Q: The target is an SH3 domain protein from Anaerococcus: MDIKIRQRTYRDEDNSFSPQLSYLIIEDTKMYSDKDKKSAVDNLDKGSIVKMIDPSDKDFALVDYNGNIGFVEKDVLKDF

The starting antibody Fv, numbered sequentially along each chain, is: VH: EVKLVESGGDLVKPGGSLKLSCAASGFTFSEYDMSWVRQTPDKRLEWVATISYDGSEKYYPDSVKGRFTISRDNAKNTLYLQIDSLKSEDTAIYFCARFVLSTDDSYWGQGTSVTVSS VL: DIVMTQSPATLSVTPGDRVSLSCRASQTVEYHLHWYQQKSHESPRLLIKFAKLRASGIPSRFSGSGSGSDFTLSINSVEPEDVGVYYCQNDYVEPITFGGGTKLEIK

Structure prediction before any mutation:
Amino acid sequence: MDIKIRQRTYRDEDNSFSPQLSYLIIEDTKMYSDKDKKSAVDNLDKGSIVKMIDPSDKDFALVDYNGNIGFVEKDVLKDF
Amino acid sequence: EVKLVESGGDLVKPGGSLKLSCAASGFTFSEYDMSWVRQTPDKRLEWVATISYDGSEKYYPDSVKGRFTISRDNAKNTLYLQIDSLKSEDTAIYFCARFVLSTDDSYWGQGTSVTVSS
Amino acid sequence: DIVMTQSPATLSVTPGDRVSLSCRASQTVEYHLHWYQQKSHESPRLLIKFAKLRASGIPSRFSGSGSGSDFTLSINSVEPEDVGVYYCQNDYVEPITFGGGTKLEIK
């Protein structure tokens, strides 16, 4: 489904992540409530699959994991 | 701290024109899409324009398309709204806003009042 | 256009009550639903972004739930300063649309 989302993914030309695609967590990591490592609210295991909501920030992606939304570091996200 | 200050609201007659301004500070203005939202006397909120961070794209609802023109001057950190062919239903408080478009929090100015009356 | 329908129109409560405000979208907006509070003579203030994430500085008594087309803003213990009008907003597709608001009053 092509759904127009008012966001800035196209203004960051180095950003290879796409909204609405799924990504693999490649190392155990944390889910954050903000774009800040002090805001951890949960853990995500290596091998988890998340759906991209918003990749516009350079360091953190907003993702959906089984209905729980939060920020994860982009360094642990990979295409599969 | 993010700060948005609107100006240019006035009492105008139907068919007239008005240009609103919004001075932005506390963030890198040229990195953010910006919007105008109006609040009519019945307290309804209505989006009326959005402009992309670099000014290359402009969006309007059908209710104002062709009469309203959004613009920006990134060197002056200022957002504008040109309102032409004013109608009584354009009477509202006009807010300058930075929406939740990059996952950052939204911010609104305090508004400027436009009254269209004979 | 996505119509955002809020209910109830007015909610009169006693401080300390738990309240729930409803917002329904005419089509799915996924998580692209935001909640605002507007106090008398003020501009709207962001409370909840992406249906569930509290904005900076928002007290933990505010929470959001839902996705798709059915959303709830909850206040688990209303305080007198929570008086105001609450709006939901869609920014999933254009046009950006708002609900008609729910007015929260203290008895």
């Amino acid at each position: 489904m092509d759904i127009k989302i008012r966001q800035r993914t196209y203004r960051d030309e180095d950003n290879s992540f796409s909204p609405q695609l799924s990504y693999l967590i490649i190392e155990d990591t944390k889910m954050y409530s903000d774009k800040d490592k002090k805001s951890a609210v949960d853990n995500l295991d290596k091998g988890s699959i998340v759906k991209m909501i918003d990749p516009s920030d350079k360091d953190f992606a907003l993702v959906d994991y089984n209905g729980n939304i939060g920020f994860v570091e982009k360094d642990v996200l990979k295409d599969f | 701290e993010v700060k948005l200050v609107e100006s240019g609201g006035d009492l105008v007659k139907p068919g007239g024109s008005l240009k609103l301004s919004c001075a932005a500070s506390g963030f890198t203005f040229s990195e953010y899409d910006m919007s105008w939202v109006r609040q009519t006397p019945d307290k309804r909120l209505e989006w009326v324009a959005t402009i992309s961070y670099d000014g290359s794209e402009k969006y309007y609802p059908d209710s104002v398309k062709g009469r309203f023109t959004i613009s920006r001057d990134n060197a002056k950190n200022t957002l504008y709204l040109q309102i032409d062919s004013l109608k009584s239903e354009d009477t509202a408080i006009y807010f300058c806003a930075r929406f939740v478009l990059s996952t950052d929090d939204s911010y609104w100015g305090q508004g400027t009042s436009v009254t269209v009356s004979s | 256009d996505i119509v955002m329908t809020q209910s109830p129109a007015t909610l009169s409560v006693t401080p300390g009550d738990r309240v729930s405000l409803s917002c329904r979208a005419s089509q799915t907006v996924e998580y692209h639903l935001h909640w605002y509070q507007q106090k008398s003579h003020e501009s709207p203030r962001l409370l909840i972004k992406f249906a569930k994430l509290r904005a900076s500085g928002i007290p933990s008594r505010f929470s959001g739930s839902g996705s798709g087309s059915d959303f709830t803003l909850s206040i688990n213990s209303v305080e007198p300063e929570d008086v105001g009008v609450y709006y939901c907003q869609n920014d999933y597709v254009e046009p950006i649309t708002f609900g008609g608001g729910t007015k929260l009053e203290i008895k």

A: Every structure and binding outcome here comes from computation, not measurement.

Q: What does the first trial, heavy D33Q + heavy T103E + light Y92F, do?

A: It is predicted to destabilize the complex greatly. In CDR-H3, heavy T103 hydrogen-bonds to target K35 and rests against D54, L62 and F71. Glutamate puts a negative charge near target D54 and D57, a plausible cost, and heavy D104 loses its salt bridge to target K35. Heavy Q33 reaches target T9 and light F92 meets Q20, but the starting design remains the parent.

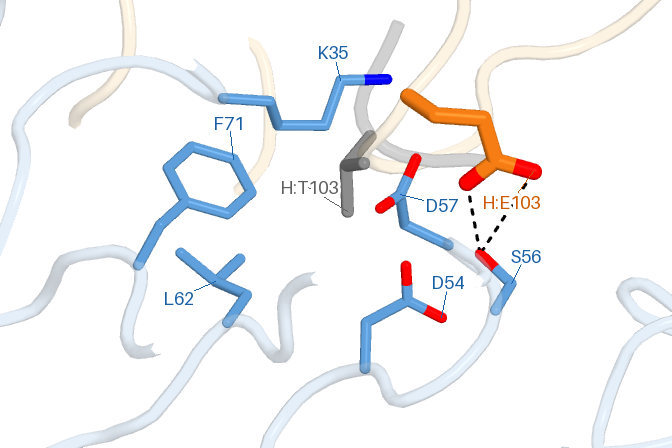
Heavy T103E near target K35, D54 and D57, with the old side chain gray, the new one orange and target residues blue. Each close-up shows one of several predicted models, with close polar atoms joined by dashes; the text follows the consensus of the predictions, so the two can differ.

Q: What about heavy L101Q + S102A + T103P, all in CDR-H3?

A: Predicted binding holds level, so the parent stays. In a shifted pose, heavy Q101 gives up leucine's contact with target R6, while heavy A102 meets target F71 and heavy P103 lies against target K35, D57 and F71. The gains and losses may cancel.

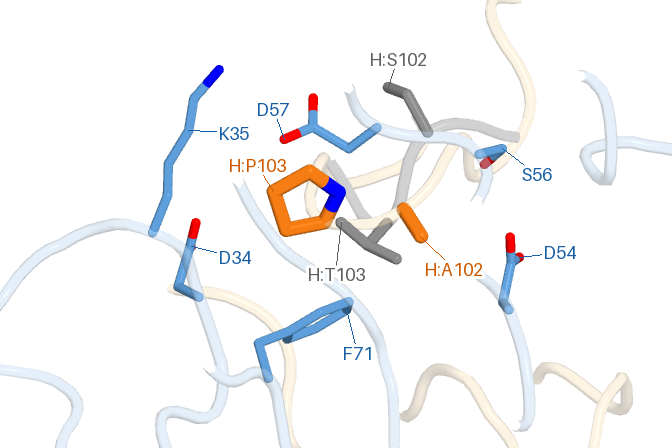
Heavy T103P + S102A near target K35, D57 and F71, with the old binder overlaid on the new pose.

Q: And heavy Y32D + heavy D104R + light D91H?

A: The predicted loss is large, with no reliable placement of the antibody. Heavy Y32 has no steady target contact, and light D91 only grazes target R6. Arginine at heavy 104 could repel the former salt-bridge partner, target K35, though that change is not isolated.

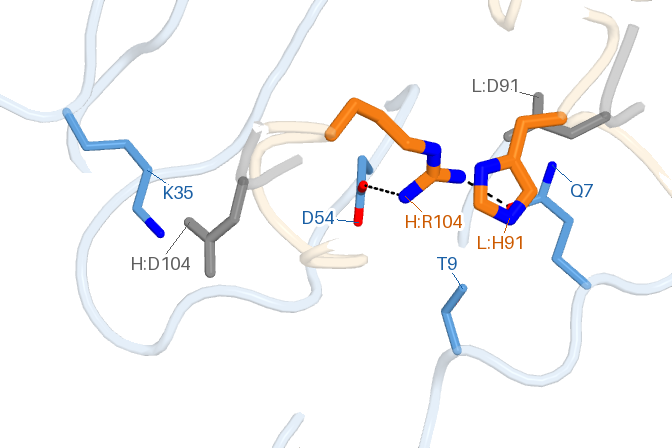
Heavy D104R + light D91H near target Q7, T9, K35 and D54.

Q: How does heavy E31V, in CDR-H1, fare?

A: It leaves predicted binding about the same and is not kept. The backbone hydrogen bond to target R11 disappears, while light E30 gains one to target Q20. The glutamate seems dispensable.

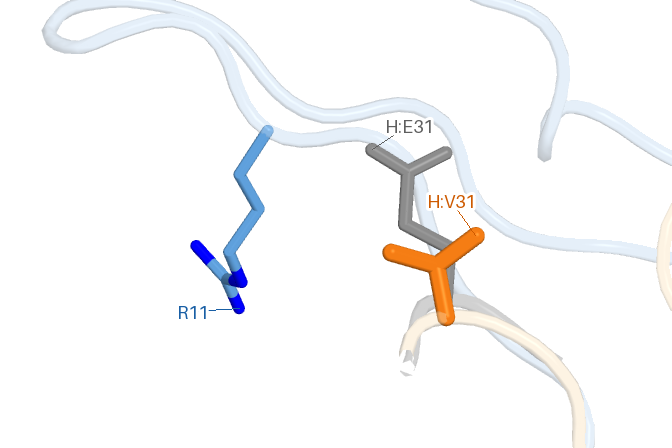
Heavy E31V beside target R11.

Q: What follows from heavy Y53D + heavy L101D + light L53E?

A: The trial is predicted to diminish binding. The pose shifts, and the new acids form salt bridges with target R6, R8 and K35, respectively. However, light 53 gives up hydrophobic contact with target L62 and I69 and brings its charge near D54, while heavy T103 loses much of its hold. The salt bridges apparently cannot compensate.

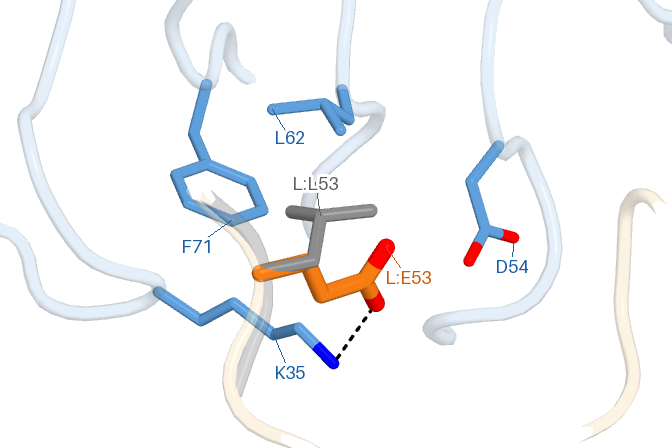
Light L53E near target K35, D54, L62 and F71, with the old binder overlaid on the new pose.

Q: What about heavy Y53R + heavy S102T + light Y31R?

A: This is predicted to destabilize the complex severely, leaving its arrangement uncertain. In the parent, heavy Y53 touches target R11 and heavy S102 contributes little contact. Light Y31, in CDR-L1, lies against target I53 and I69 and hydrogen-bonds to D64. Arginine may suit those isoleucines poorly, but any of the changes could contribute.

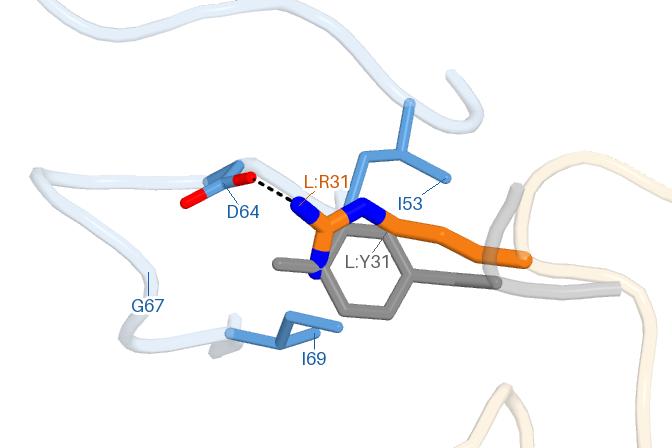
Light Y31R near target I53, D64 and I69.

Q: And light L53W, in CDR-L2?

A: A large predicted loss results, and no dependable pose emerges. Leucine nestles against target L62, I69 and F71. Tryptophan is also hydrophobic, so its bulk is the likelier problem.

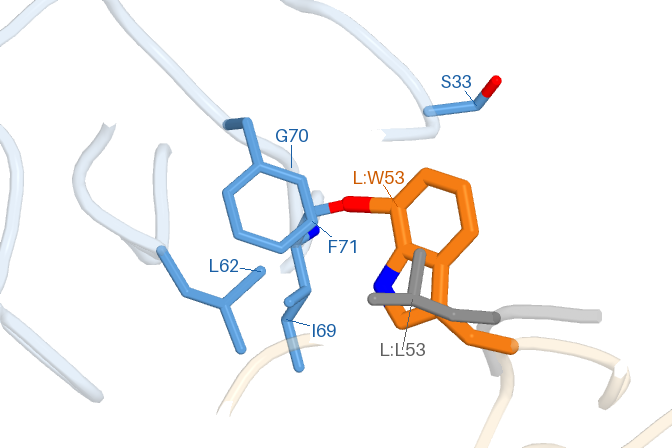
Light L53W near target L62, I69 and F71.

Q: What happens with heavy L101Q + heavy T103P + light H32F?

A: It is predicted to boost binding greatly, and becomes the parent. In CDR-L1, light H32 only skims target I53, whereas phenylalanine presses against R8, I53 and D54. The pose shifts, heavy P103 meets target K35, D57 and F71, heavy Q101 leaves target R6, and heavy D33 and Y53 engage target T9. Both heavy changes were neutral alongside heavy S102A, which points toward the phenylalanine without isolating it.

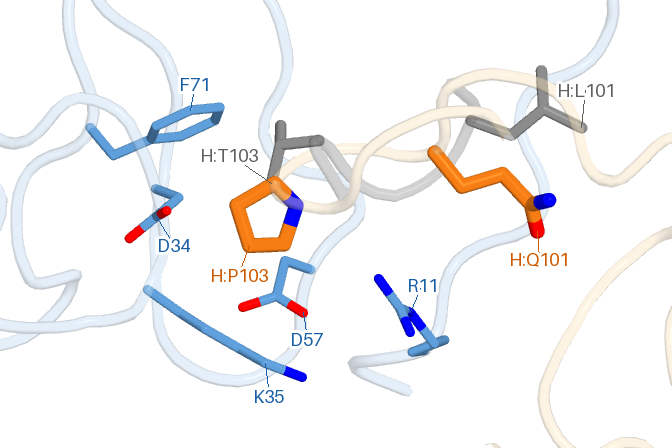
Heavy T103P + L101Q near target R11, K35, D57 and F71, with the old binder overlaid on the new pose.

Q: From that parent, what does heavy D33E + Y59L + P103D do?

A: Predicted binding drops steeply. Heavy 33 trades its hydrogen bond to target T9 for a salt bridge with R6, and heavy 59 has no steady contact either way. Heavy D103 sits near acidic target D34. As with glutamate there earlier, repulsion is plausible, though both trials include other changes.

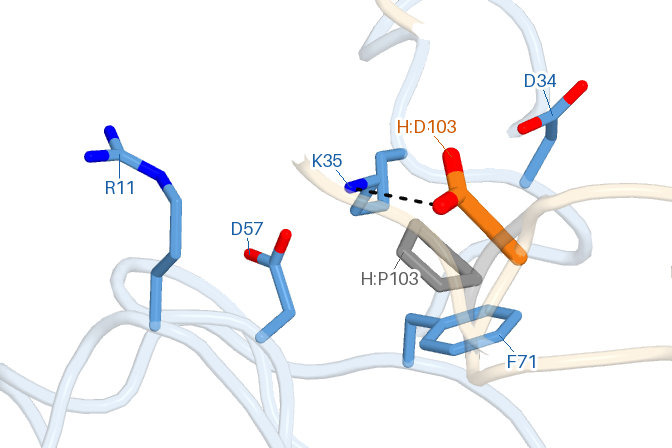
Heavy P103D near target D34, K35, D57 and F71.

Q: And heavy F99L, in CDR-H3?

A: It is predicted to stabilize the complex and is carried into the parent. Neither side chain steadily touches the target, so contacts do not explain the gain. An effect on loop shape is possible.

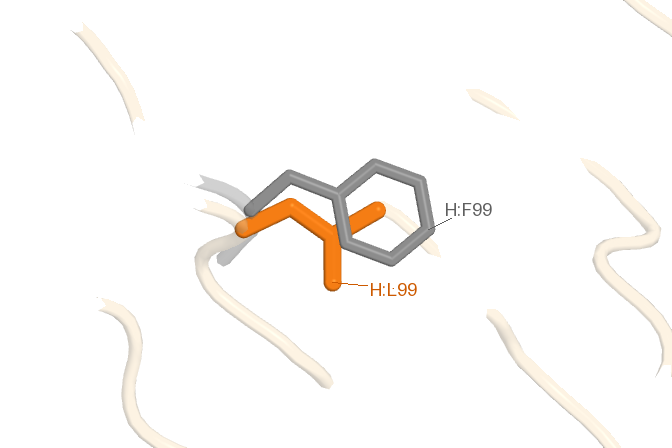
Heavy F99L, with no target residue close enough to draw.

Q: How does light F32Q fare?

A: The prediction is a large loss. Glutamine hydrogen-bonds to target R8 but gives up the ring's packing against R8, I53 and D54. This single change suggests that a broad nonpolar face matters more here than a polar bond.

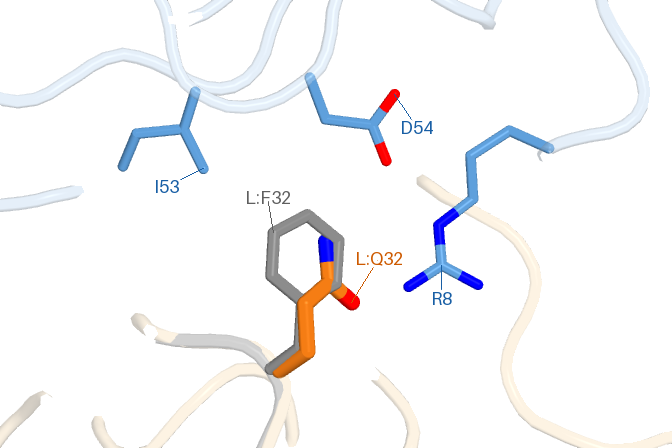
Light F32Q near target R8, I53 and D54.

Q: What about light E30D, in the same loop?

A: Predicted binding is essentially unchanged, and the parent stays. The shorter acid loses the hydrogen bond to target Q20, which therefore seems to matter little.

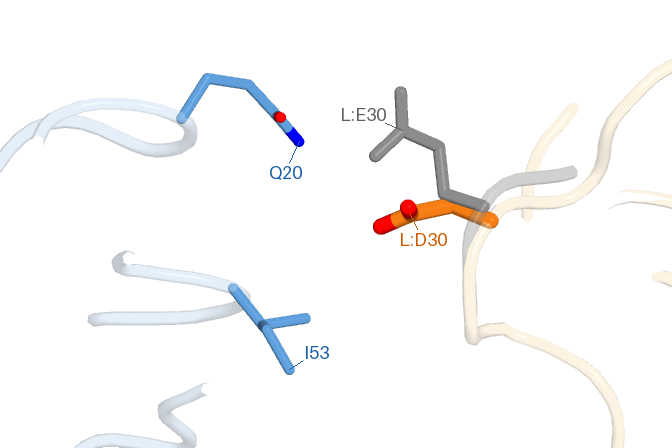
Light E30D near target Q20 and I53.

Q: What does light Y92L, in CDR-L3, do?

A: It is predicted to diminish binding. Leucine keeps both the contact with target I5 and the backbone hydrogen bond to R6, so the contacts offer no clear explanation. A flat ring may simply fit better.

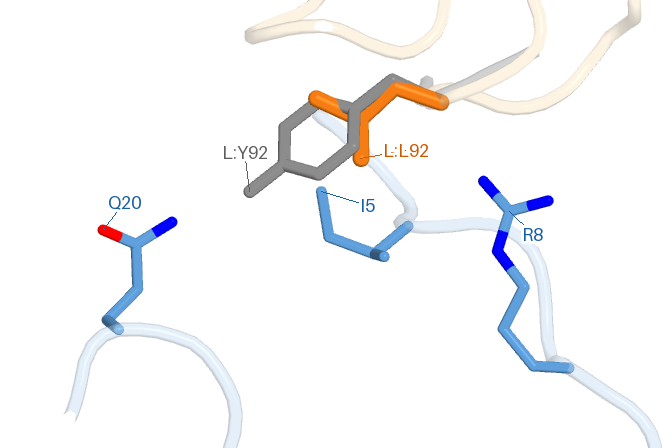
Light Y92L near target I5, R8 and Q20.

Q: And light Q27L + F50V + V93A?

A: Together they bring a large predicted loss. Light 27 and 93 still touch target I3. In CDR-L2, light V50 keeps target L62 but no longer reaches F71, and heavy D33 and Y53 lose target T9. Smaller side chains may leave gaps, though no one change can be blamed.

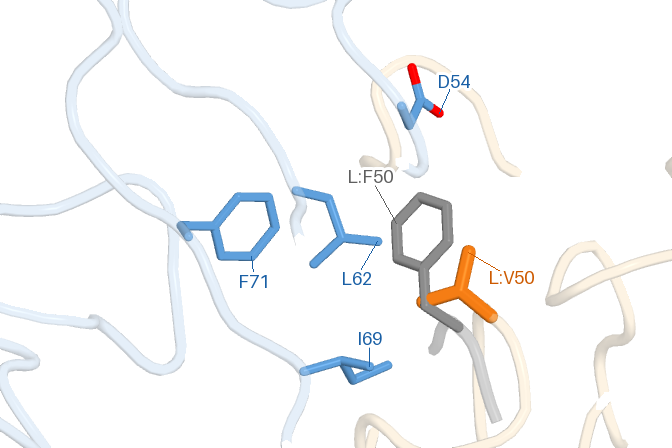
Light F50V near target L62, I69 and F71.

Q: What about light D91F, in CDR-L3?

A: It is predicted to destabilize the complex sharply, with no trustworthy pose. In this parent, the aspartate forms salt bridges with target R6 and R8 and a backbone hydrogen bond to R8. Phenylalanine removes the charge and adds bulk, and both probably hurt.

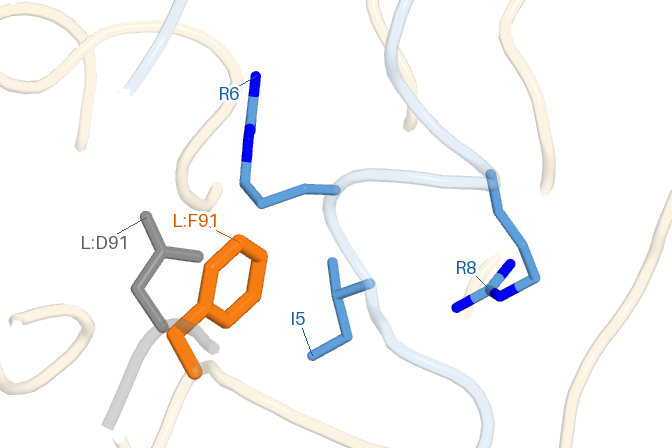
Light D91F near target I5, R6 and R8.

Q: How about heavy D104N + light R54K + light E94D?

A: That is a predicted loss. Heavy 104 exchanges its salt bridge with target K35 for a hydrogen bond, and light 54 still just brushes target S33. Light D94 loses glutamate's salt bridge and backbone bond to target K4, while light Q27 and V93 leave target I3. Either lost charge pair could matter.

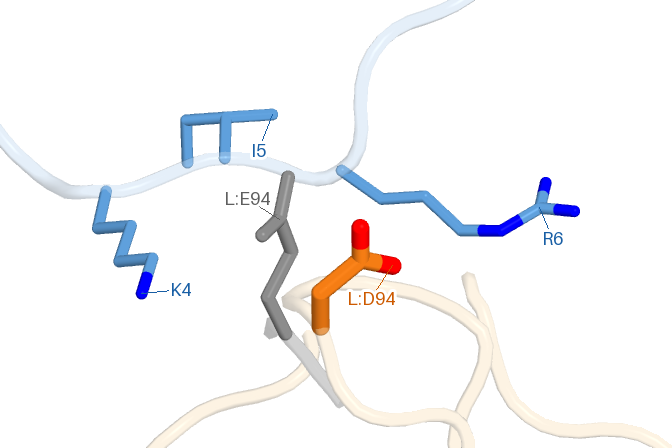
Light E94D near target K4, I5 and R6.

Q: And light L53S + R54D + D91E?

A: Predicted binding falls a long way, and the antibody docks differently. Light S53 leaves target I69, G70 and F71 to hydrogen-bond with D54, and light D54 pairs with target K35. Light E91 keeps its charge yet loses target R6 and R8, touching I5 instead. The new polar bonds apparently cannot replace the old anchors.

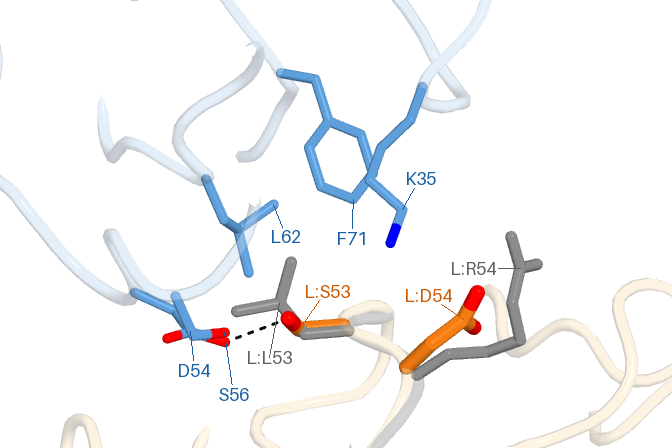
Light L53S + R54D near target K35, D54 and F71, with the old binder overlaid on the new pose.

Q: What does light Y92F do by itself?

A: It makes no appreciable difference to predicted binding and is not kept. The contacts with target I5 and R6 persist. Given the loss with leucine, the ring seems to matter and the hydroxyl does not.

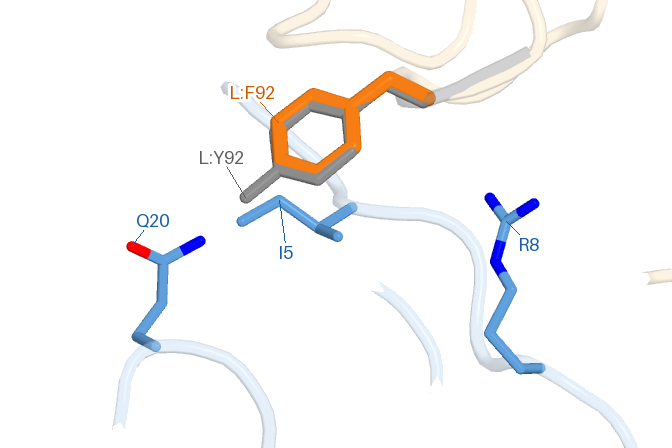
Light Y92F near target I5, R8 and Q20.

Q: Which design is best overall?

A: The one carrying heavy F99L + heavy L101Q + heavy T103P + light H32F, a large predicted gain over the start: VH: EVKLVESGGDLVKPGGSLKLSCAASGFTFSEYDMSWVRQTPDKRLEWVATISYDGSEKYYPDSVKGRFTISRDNAKNTLYLQIDSLKSEDTAIYFCARLVQSPDDSYWGQGTSVTVSS VL: DIVMTQSPATLSVTPGDRVSLSCRASQTVEYFLHWYQQKSHESPRLLIKFAKLRASGIPSRFSGSGSGSDFTLSINSVEPEDVGVYYCQNDYVEPITFGGGTKLEIK

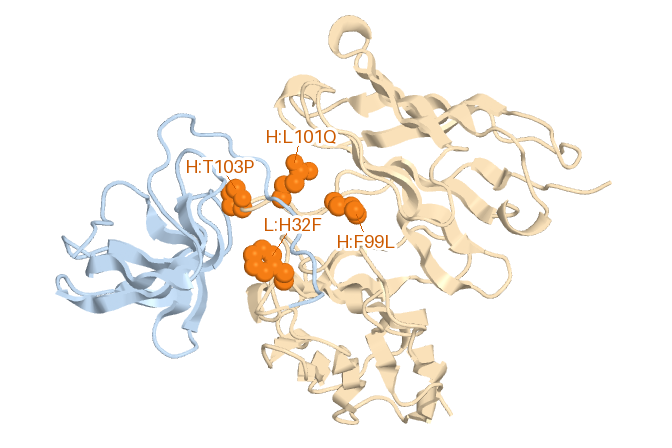
The final complex, with the target pale blue, the binder pale orange and the changed side chains as orange spheres.

Q: What does this target want from a binder?

A: The predictions favor phenylalanine at light 32 against target R8, I53 and D54, aspartate at light 91 paired with target R6 and R8, and an aromatic ring at light 92 beside target I5. The hydrophobic patch around target L62, I69 and F71 suits leucine at light 53, flanked by light Y31 and F50. Leucine is preferred at heavy 99, away from direct contact.

With less certainty, since these changes come in groups, they favor uncharged proline at heavy 103 and keeping heavy D104 and light E94 opposite target K35 and K4. Light 30 and heavy 31 appear tolerant. The predictions argue against acids at heavy 103, tryptophan at light 53, and trading close nonpolar packing for extra polar bonds.